# Antibody Fv designs against the BAZ1A bromodomain

A phenylalanine next to a glutamate marks this site on the bromodomain of human BAZ1A, a largely helical surface where acidic and nonpolar side chains mingle. Nothing here is measured at the bench: structures and binding effects are all computed predictions.

Target sequence: GGVHELSAFEQLVVELVRHDDSWPFLKLVSKIQVPDYYDIIKKPIALNIIREKVNKCEYKLASEFIDDIELMFSNCFEYNPRNTSEAKAGTRLQAFFHIQAQKL

Starting Fv: VH: QVQLQESGPGLVKPSQTLSLTCTVSGGSIDYGYYWHWIRQHPGKGLEWIGHIHYSGRTDYNPSLKSLVTISADTSKNQFSLKLSSVTAADTAVYYCARGPYTSDHYYMDVWGQGTTVTVSS VL: DIQMTQSPSSVSASVGDRVTITCKASQSISSYVAWYQQKPGKAPEPLIYAASYLYSGVPSRFSGSGSGTDFTLTISSLQPEDFATYYCQQANSFPLTFGQGTKLEIK

The two are predicted to dock like this:
């Protein structure tokens, strides 16, 4: 979209990065630290990649931006059991995101 | 914006398999959503049938579990419902719907228009 | 299965009235309730998620509240377009289940 949409996407990504529960999502999961991650997760994505896509104007519609963020959360919930710190952080950050996304 | 459209036969004979397809436009099914089927019986409320995530994860209503299959075709951007051995009790309006993939709560934020299926001899 | 019981089954009201619809879960579901509006011949449309959050584009006259087992949907001043059937949905566990509906009719 236009300049206003790009600014809104940037503002939302910044809010997600600043949130206390962003820590599992800042960068792609390390294959060295989590050897089986990429056997299970077919479409990896993280906040740094999403932010780069915003900066490069790769999102043409708000729905494309939202889809990448929802993918990020679903990867977390697909890989991590419900009671893990990662899944709990994801649940709280996703709830925050759903509130902020209403403004788009 | 994302739109969902159901398609399939409006009339099905008893004991046959009901087969419906939901076509998604304005977005892709291979993202972080559950893709649901819900039906609404004449003069009654809504009944959740089940859902699928593009990874192949499914959950079905236990009341229908042995009779229902939900599948996804990411190349066509579609997901489908098959319900075997139908009876008149399966006459309903069938909806497809989308909701965010979550760990512990499941809302439906986009619905299709619905398609009427009548099971009759 | 978690049963969702709505009351009243129907309500007759006038434009400008305040209407409250209740939904009771057979066991605690935290705040995991959604509300939908359905007009005749149309698909349900989402109004509220997580008991109290309005979806974008939903008029502010709609509000939701509750936690645990008891939930309400309130329309503060009815408009002509609000005459419809309303459904609650528990979003906590499978199978997902809906209330039986509340038909809001013009008096």
């Amino acid at each position: 979209g236009g300049v206003h949409e790009l600014s809104a996407f940037e503002q939302l990504v910044v809010e997600l990065v600043r949130h206390d529960d962003s820590w599992p999502f800042l960068k792609l999961v390390s294959k060295i630290q989590v050897p089986d991650y990429y056997d299970i997760i077919k479409k990896p994505i993280a906040l740094n990649i999403i932010r780069e896509k915003v900066n490069k104007c790769e999102y043409k519609l708000a729905s494309e931006f939202i889809d990448d963020i929802e993918l990020m959360f679903s990867n977390c919930f697909e890989y991590n059991p419900r009671n893990t710190s990662e899944a709990k952080a994801g649940t709280r950050l996703q709830a925050f995101f759903h509130i902020q996304a209403q403004k788009l | 914006q994302v739109q969902l459209q159901e398609s399939g036969p409006g009339l099905v004979k008893p004991s046959q398999t009901l087969s419906l397809t939901c076509t998604v436009s304005g977005g892709s099914i291979d993202y972080g959503y559950y893709w649901h089927w819900i039906r609404q019986h004449p003069g009654k409320g809504l009944e959740w049938i089940g859902h699928i995530h593009y990874s192949g994860r499914t959950d079905y209503n236990p009341s229908l579990k042995s009779l229902v299959t939900i599948s996804a075709d990411t190349s066509k951007n579609q997901f489908s419902l098959k319900l075997s051995s139908v009876t008149a009790a399966d006459t309903a309006v069938y909806y497809c719907a989308r909701g965010p993939y979550t760990s512990d709560h499941y809302y439906m934020d986009v619905w299709g228009q619905g398609t009427t299926v009548t099971v009759s001899s | 299965d978690i049963q969702m019981t709505q009351s009243p089954s129907s309500v007759s009201a006038s434009v400008g009235d305040r209407v409250t619809i209740t939904c009771k879960a057979s066991q605690s579901i935290s705040s995991y309730v959604a509300w939908y509006q359905q007009k005749p011949g149309k698909a349900p449309e989402p109004l509220i998620y997580a008991a109290s959050y309005l979806y974008s584009g939903v008029p502010s006259r709609f509000s939701g509240s509750g936690s645990g087992t008891d939930f309400t949907l309130t329309i503060s001043s009815l408009q002509p377009e609000d005459f419809a059937t309303y459904y609650c949905q528990q979003a906590n566990s499978f199978p997902l289940t809906f209330g039986q509906g509340t038909k809001l009719e013009i008096k």

Numbering runs sequentially along each chain and follows no antibody scheme. Binder residues carry VH or VL, and all others belong to the target. The template is the best design so far.

At the start, VH Tyr101 and VH Ser103 lie against that phenylalanine, Phe77, while VH His53, VH Ser55 and VH Arg57 engage Glu78. CDR-H1 covers Lys43 and the helix around Asp67, and VL reaches His98, Ile99 and Gln102.

1. Changing VH Tyr34 to Thr, VH His51 to Ser, VH His53 to Arg, VH Asp59 to Glu and VL Ala50 to Ser likely favors complex formation, by prediction. Only VH position 53, in CDR-H2, meets the target, and its hydrogen bond to Glu78 fades to a glancing contact. VH Tyr54 gains packing and a backbone hydrogen bond at Ser74, while hydrogen bonds from the binder's backbone to Lys43 and Gln102 disappear. The loops may settle differently, but no single change can be credited. All five enter the template.

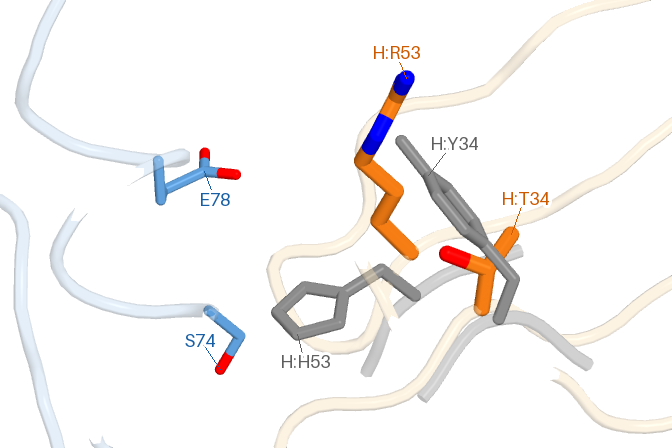
VH His53 to Arg and VH Tyr34 to Thr with target Ser74 and Glu78, old side chains in gray, new ones in orange and target residues in blue. Each close-up shows one of several predicted models, with close polar atoms joined by dashes; the text counts only contacts that most of the models share.

2. VH Ser55 to Arg, within CDR-H2, is predicted to strongly disfavor binding to the target. The serine fits against Glu78 and hydrogen-bonds to it, whereas the arginine reaches to the backbone of Ile40. CDR-H1 also loses packing at Lys43, Asp67 and Asp68. A short hydroxyl apparently serves this carboxylate better than a long cation that overshoots it. The template stands.

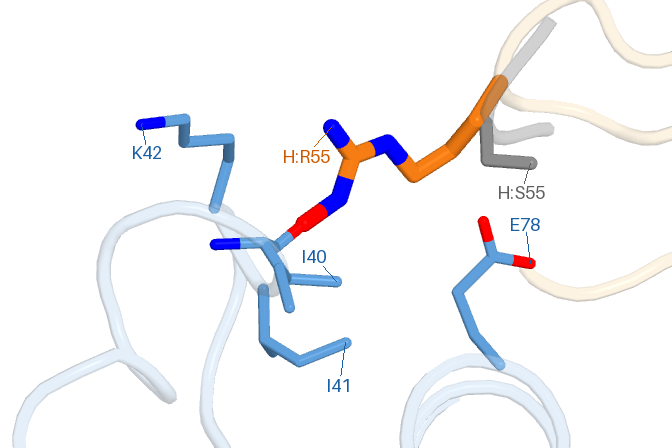
VH Ser55 to Arg with target Ile40, Ile41, Lys42 and Glu78.

3. It seems that VH Ser28 to Asn and VH Arg53 to Tyr, when placed in the template, are inconsequential for predicted binding. VH position 28, in CDR-H1, has no lasting contact with either side chain. VH Tyr53 gives up the arginine's faint touch on Glu78, and VH Arg57 settles against that glutamate. Little changes at the interface, and neither change is kept.

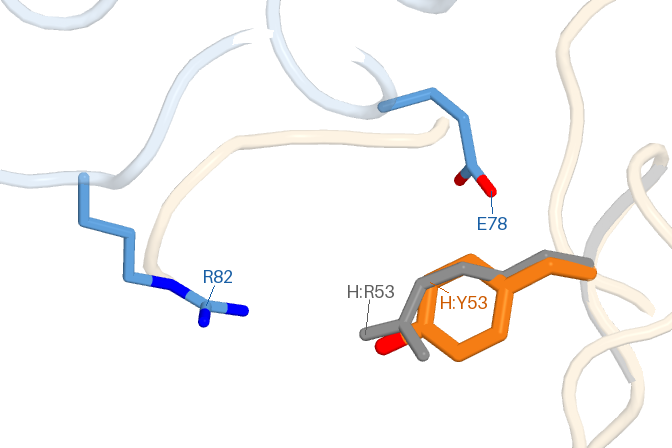
VH Arg53 to Tyr with target Glu78 and Arg82.

4. With VH Arg53 to Tyr, VH Ser103 to Thr and VL Tyr32 to His installed, the design is expected to prove an equivalent binder. In CDR-H3, threonine preserves serine's hydroxyl, along with the hydrogen bond to Thr91 and the packing against Phe77. Neither of the other new residues holds the target. The VH Gly32 backbone gains a bond to Ser74, while VL Tyr49 loses packing at His98. The template is unchanged.

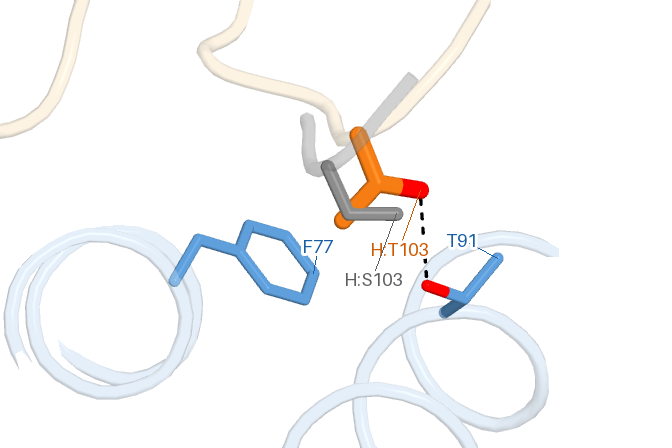
VH Ser103 to Thr with target Phe77 and Thr91.

5. Changing VH Gly27 to His, VH Ser103 to Thr and VL Tyr32 to His likely leaves modelled complex formation unaffected. VH His27, in CDR-H1, rests against Asp67 and hydrogen-bonds to it, where glycine has no contact, and VH Thr103 adds packing against Arg82. However, VH Arg53 now sits near the like charge of Arg82, and some packing at Asp68 and His98 is lost. Gains and losses may cancel, and nothing carries forward.

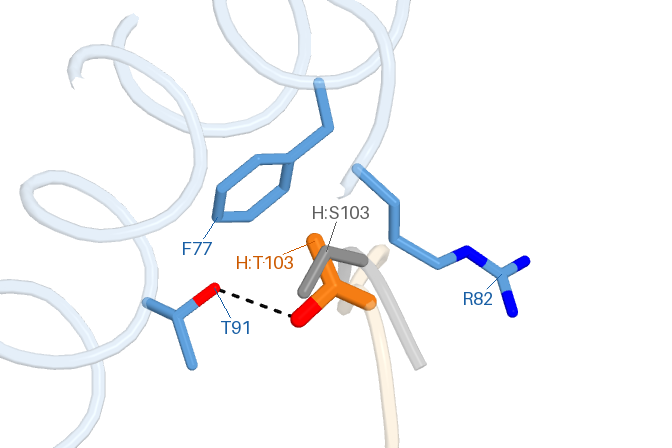
VH Ser103 to Thr with target Phe77, Arg82 and Thr91.

6. VH Arg53 to Tyr and VL Asn92 to Asp, within CDR-H2 and CDR-L3, slightly disfavor predicted binding. Neither new side chain engages the target, and VL Tyr49 loses its hydrogen bond to the His98 backbone. Since VH Tyr53 also appears in two neutral designs, suspicion leans toward the aspartate, but no design isolates it. Both changes are dropped.

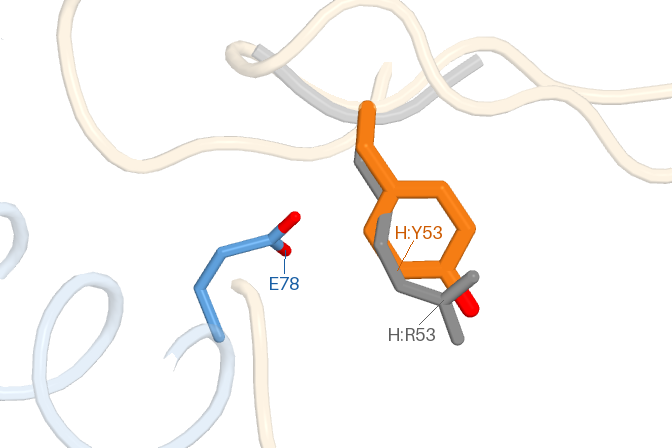
VH Arg53 to Tyr with target Glu78.

7. It seems that VH Ser103 to Thr and VL Ser50 to Tyr, when placed in the template, are favorable to computed binding. VH Thr103 retains the Phe77 and Thr91 contacts and adds a backbone hydrogen bond to Arg82. In CDR-L2, VL Tyr50 covers Ile99, which the serine does not reach. VH Thr102 also bonds to Gln94 and VH His105 meets Ala95, although VL Tyr49 loses a bond to Gln102. An aromatic ring over an aliphatic side chain plausibly helps, but the credit belongs to the pair. Both join the template.

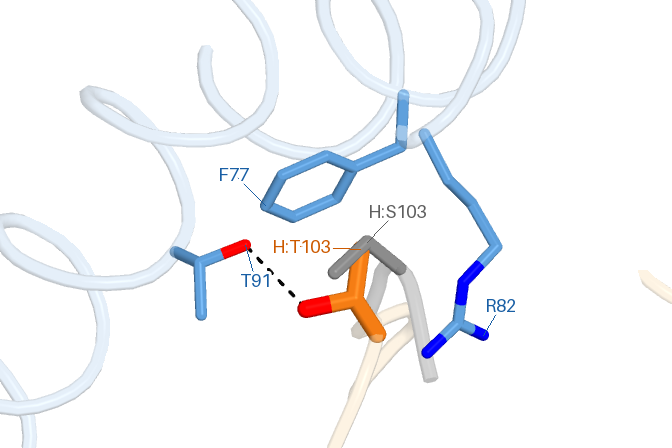
VH Ser103 to Thr with target Phe77, Arg82 and Thr91.

8. With VH Gly27 to His and VL Tyr32 to His installed, the design is predicted to bind about as well as the template. VH His27 again adds packing and a hydrogen bond at Asp67, but VH Tyr31 loses its own contact there and VH Tyr54 comes off Leu71. VL position 32 stays clear of the target. This looks like an exchange of contacts, and the template stands.

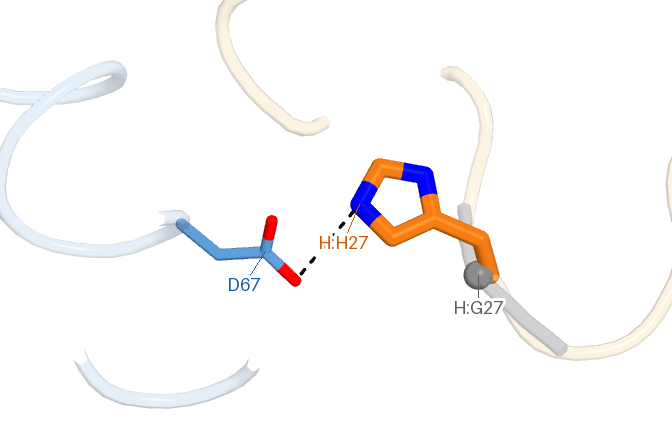
VH Gly27 to His with target Asp67.

9. VH Gly27 to His alone likely disfavors complex formation, by a large predicted margin. The histidine now leans on Asp67 without a hydrogen bond. VH Arg57 lets go of Glu78, and VH Thr102 loses its bond to Gln94. New salt bridges, from VH Arg53 to Glu78 and VH Asp104 to Arg82, evidently do not compensate. Both neutral designs with VH His27 also carry VL His32, which may offset its cost. The change is discarded.

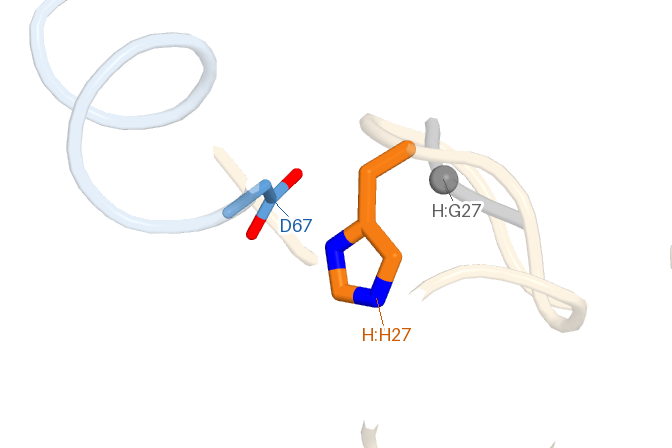
VH Gly27 to His beside target Asp67.

10. VH Tyr54 to Gln and VL Leu54 to His, within CDR-H2 and CDR-L2, are computed to disfavor binding. The tyrosine spreads across Leu71, Ser74 and Glu78 and hydrogen-bonds at Ser74 and Asn75, whereas glutamine only grazes Ser74 and Asn75. VL position 54 loses its backbone bond to Gln102, and the VH Arg57 salt bridge to Glu78 breaks. Losing the broad ring is a plausible cause, though the two changes are not separated. Neither is kept.

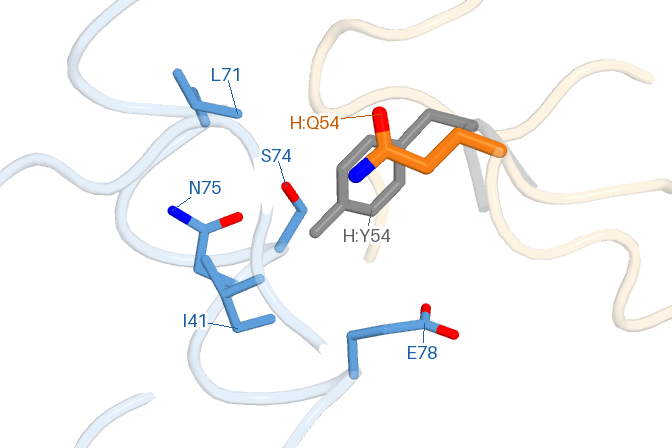
VH Tyr54 to Gln with target Ile41, Leu71, Ser74, Asn75 and Glu78.

11. It seems that VH His105 to Asn, when placed in the template's CDR-H3, is slightly favorable to predicted binding. The histidine touches Ala95 and hydrogen-bonds to His98, while asparagine makes no persistent contact. Packing between VL Tyr50 and Ile99 also lapses. These losses do not explain the small gain. VH Asn105 carries forward.

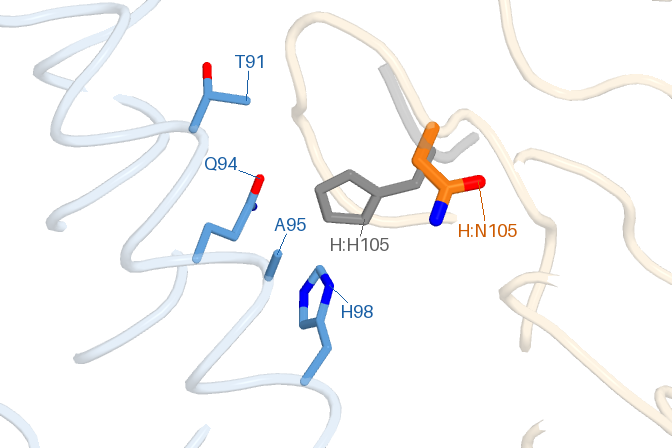
VH His105 to Asn with target Thr91, Gln94, Ala95 and His98.

12. With VH Gly32 to Arg installed, the design is expected to prove a far inferior binder. This CDR-H1 glycine skims Glu70, Leu71 and Ser74. With arginine, the complex cannot be modelled reliably, so its contacts are unknown. Despite the acidic neighborhood, there is probably too little room for a long side chain, or the loop needs glycine's flexibility. The template keeps glycine.

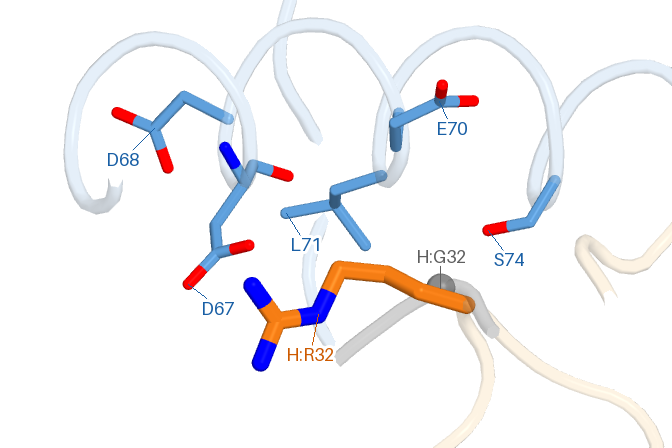
VH Gly32 to Arg with target Asp67, Asp68, Glu70, Leu71 and Ser74.

13. VL Tyr32 to His alone likely favors complex formation in the model. Neither residue at this CDR-L1 position maintains a target contact, so the contacts offer no explanation. The gain fits the idea that it offsets VH His27 in design 8, although design 4 shows no net benefit in another combination. VL His32 enters the template.

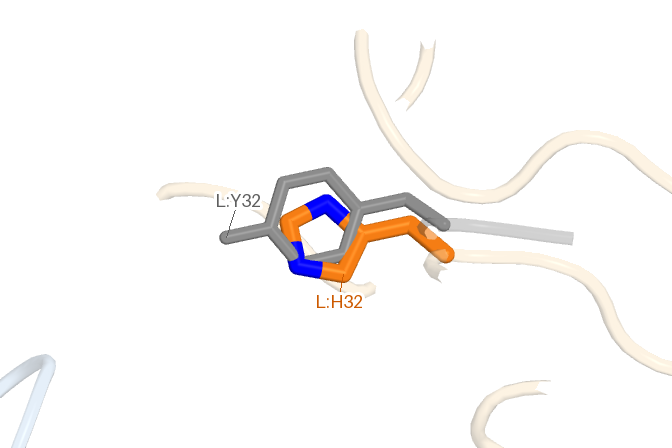
VL Tyr32 to His, with no target residue near enough to draw.

14. VH Tyr33 to His, within CDR-H1, is predicted to strongly disfavor binding. The tyrosine hydrogen-bonds to Asp67 and lies along Asp67 and Glu70, while the histidine design has no dependable placement on the target. The shorter ring probably cannot reproduce the reach of the phenolic hydroxyl. The change is rejected.

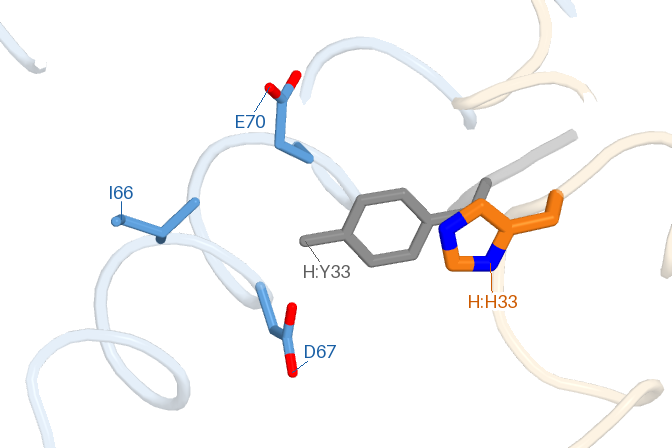
VH Tyr33 to His with target Ile66, Asp67 and Glu70.

Design 13 is the best overall, predicted to be far better than the start and to form a confidently modelled interface. It carries VH Thr34, VH Ser51, VH Arg53, VH Glu59, VH Thr103, VH Asn105, VL His32 and VL Tyr50.

Final Fv: VH: QVQLQESGPGLVKPSQTLSLTCTVSGGSIDYGYTWHWIRQHPGKGLEWIGSIRYSGRTEYNPSLKSLVTISADTSKNQFSLKLSSVTAADTAVYYCARGPYTTDNYYMDVWGQGTTVTVSS VL: DIQMTQSPSSVSASVGDRVTITCKASQSISSHVAWYQQKPGKAPEPLIYYASYLYSGVPSRFSGSGSGTDFTLTISSLQPEDFATYYCQQANSFPLTFGQGTKLEIK

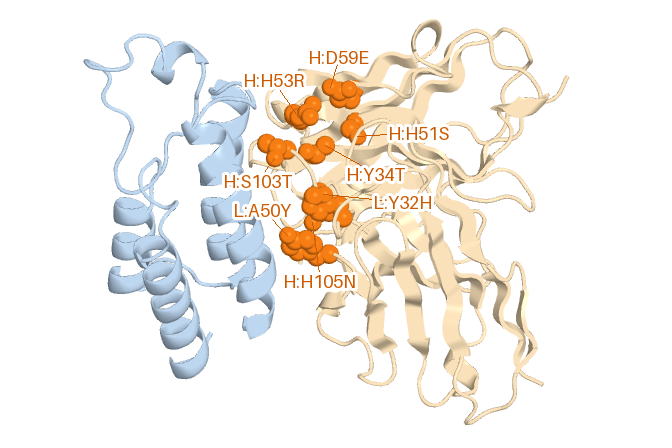
The whole final complex, with the target pale blue, the binder pale orange and side chains that differ from the start as orange spheres.

The predictions favor a binder that lays tyrosines along this target's helices and meets its carboxylates with well-placed hydroxyls. VH Tyr31 and VH Tyr33 cover the Asp67 region, VH Tyr54 spans Leu71 to Glu78, and VH Asp30 pairs with Lys43. Glu78 takes a short hydroxyl from VH Ser55 and a positive charge from VH Arg57. Phe77 sits against VH Tyr101 and a small hydroxyl-bearing residue at VH position 103, which also bonds to Thr91. Around His98 and Ile99, the rings of VH Tyr107, VL Tyr49, VL Tyr53 and VL Tyr50, back in contact in the final model, complete the surface.

The predictions also favor histidine at VL position 32 and, slightly, asparagine at VH position 105, though neither holds the target directly. They argue against arginine at VH positions 32 and 55, histidine at VH position 33, and histidine introduced alone at VH position 27. On this acidic surface, size and placement appear to count for more than added positive charge.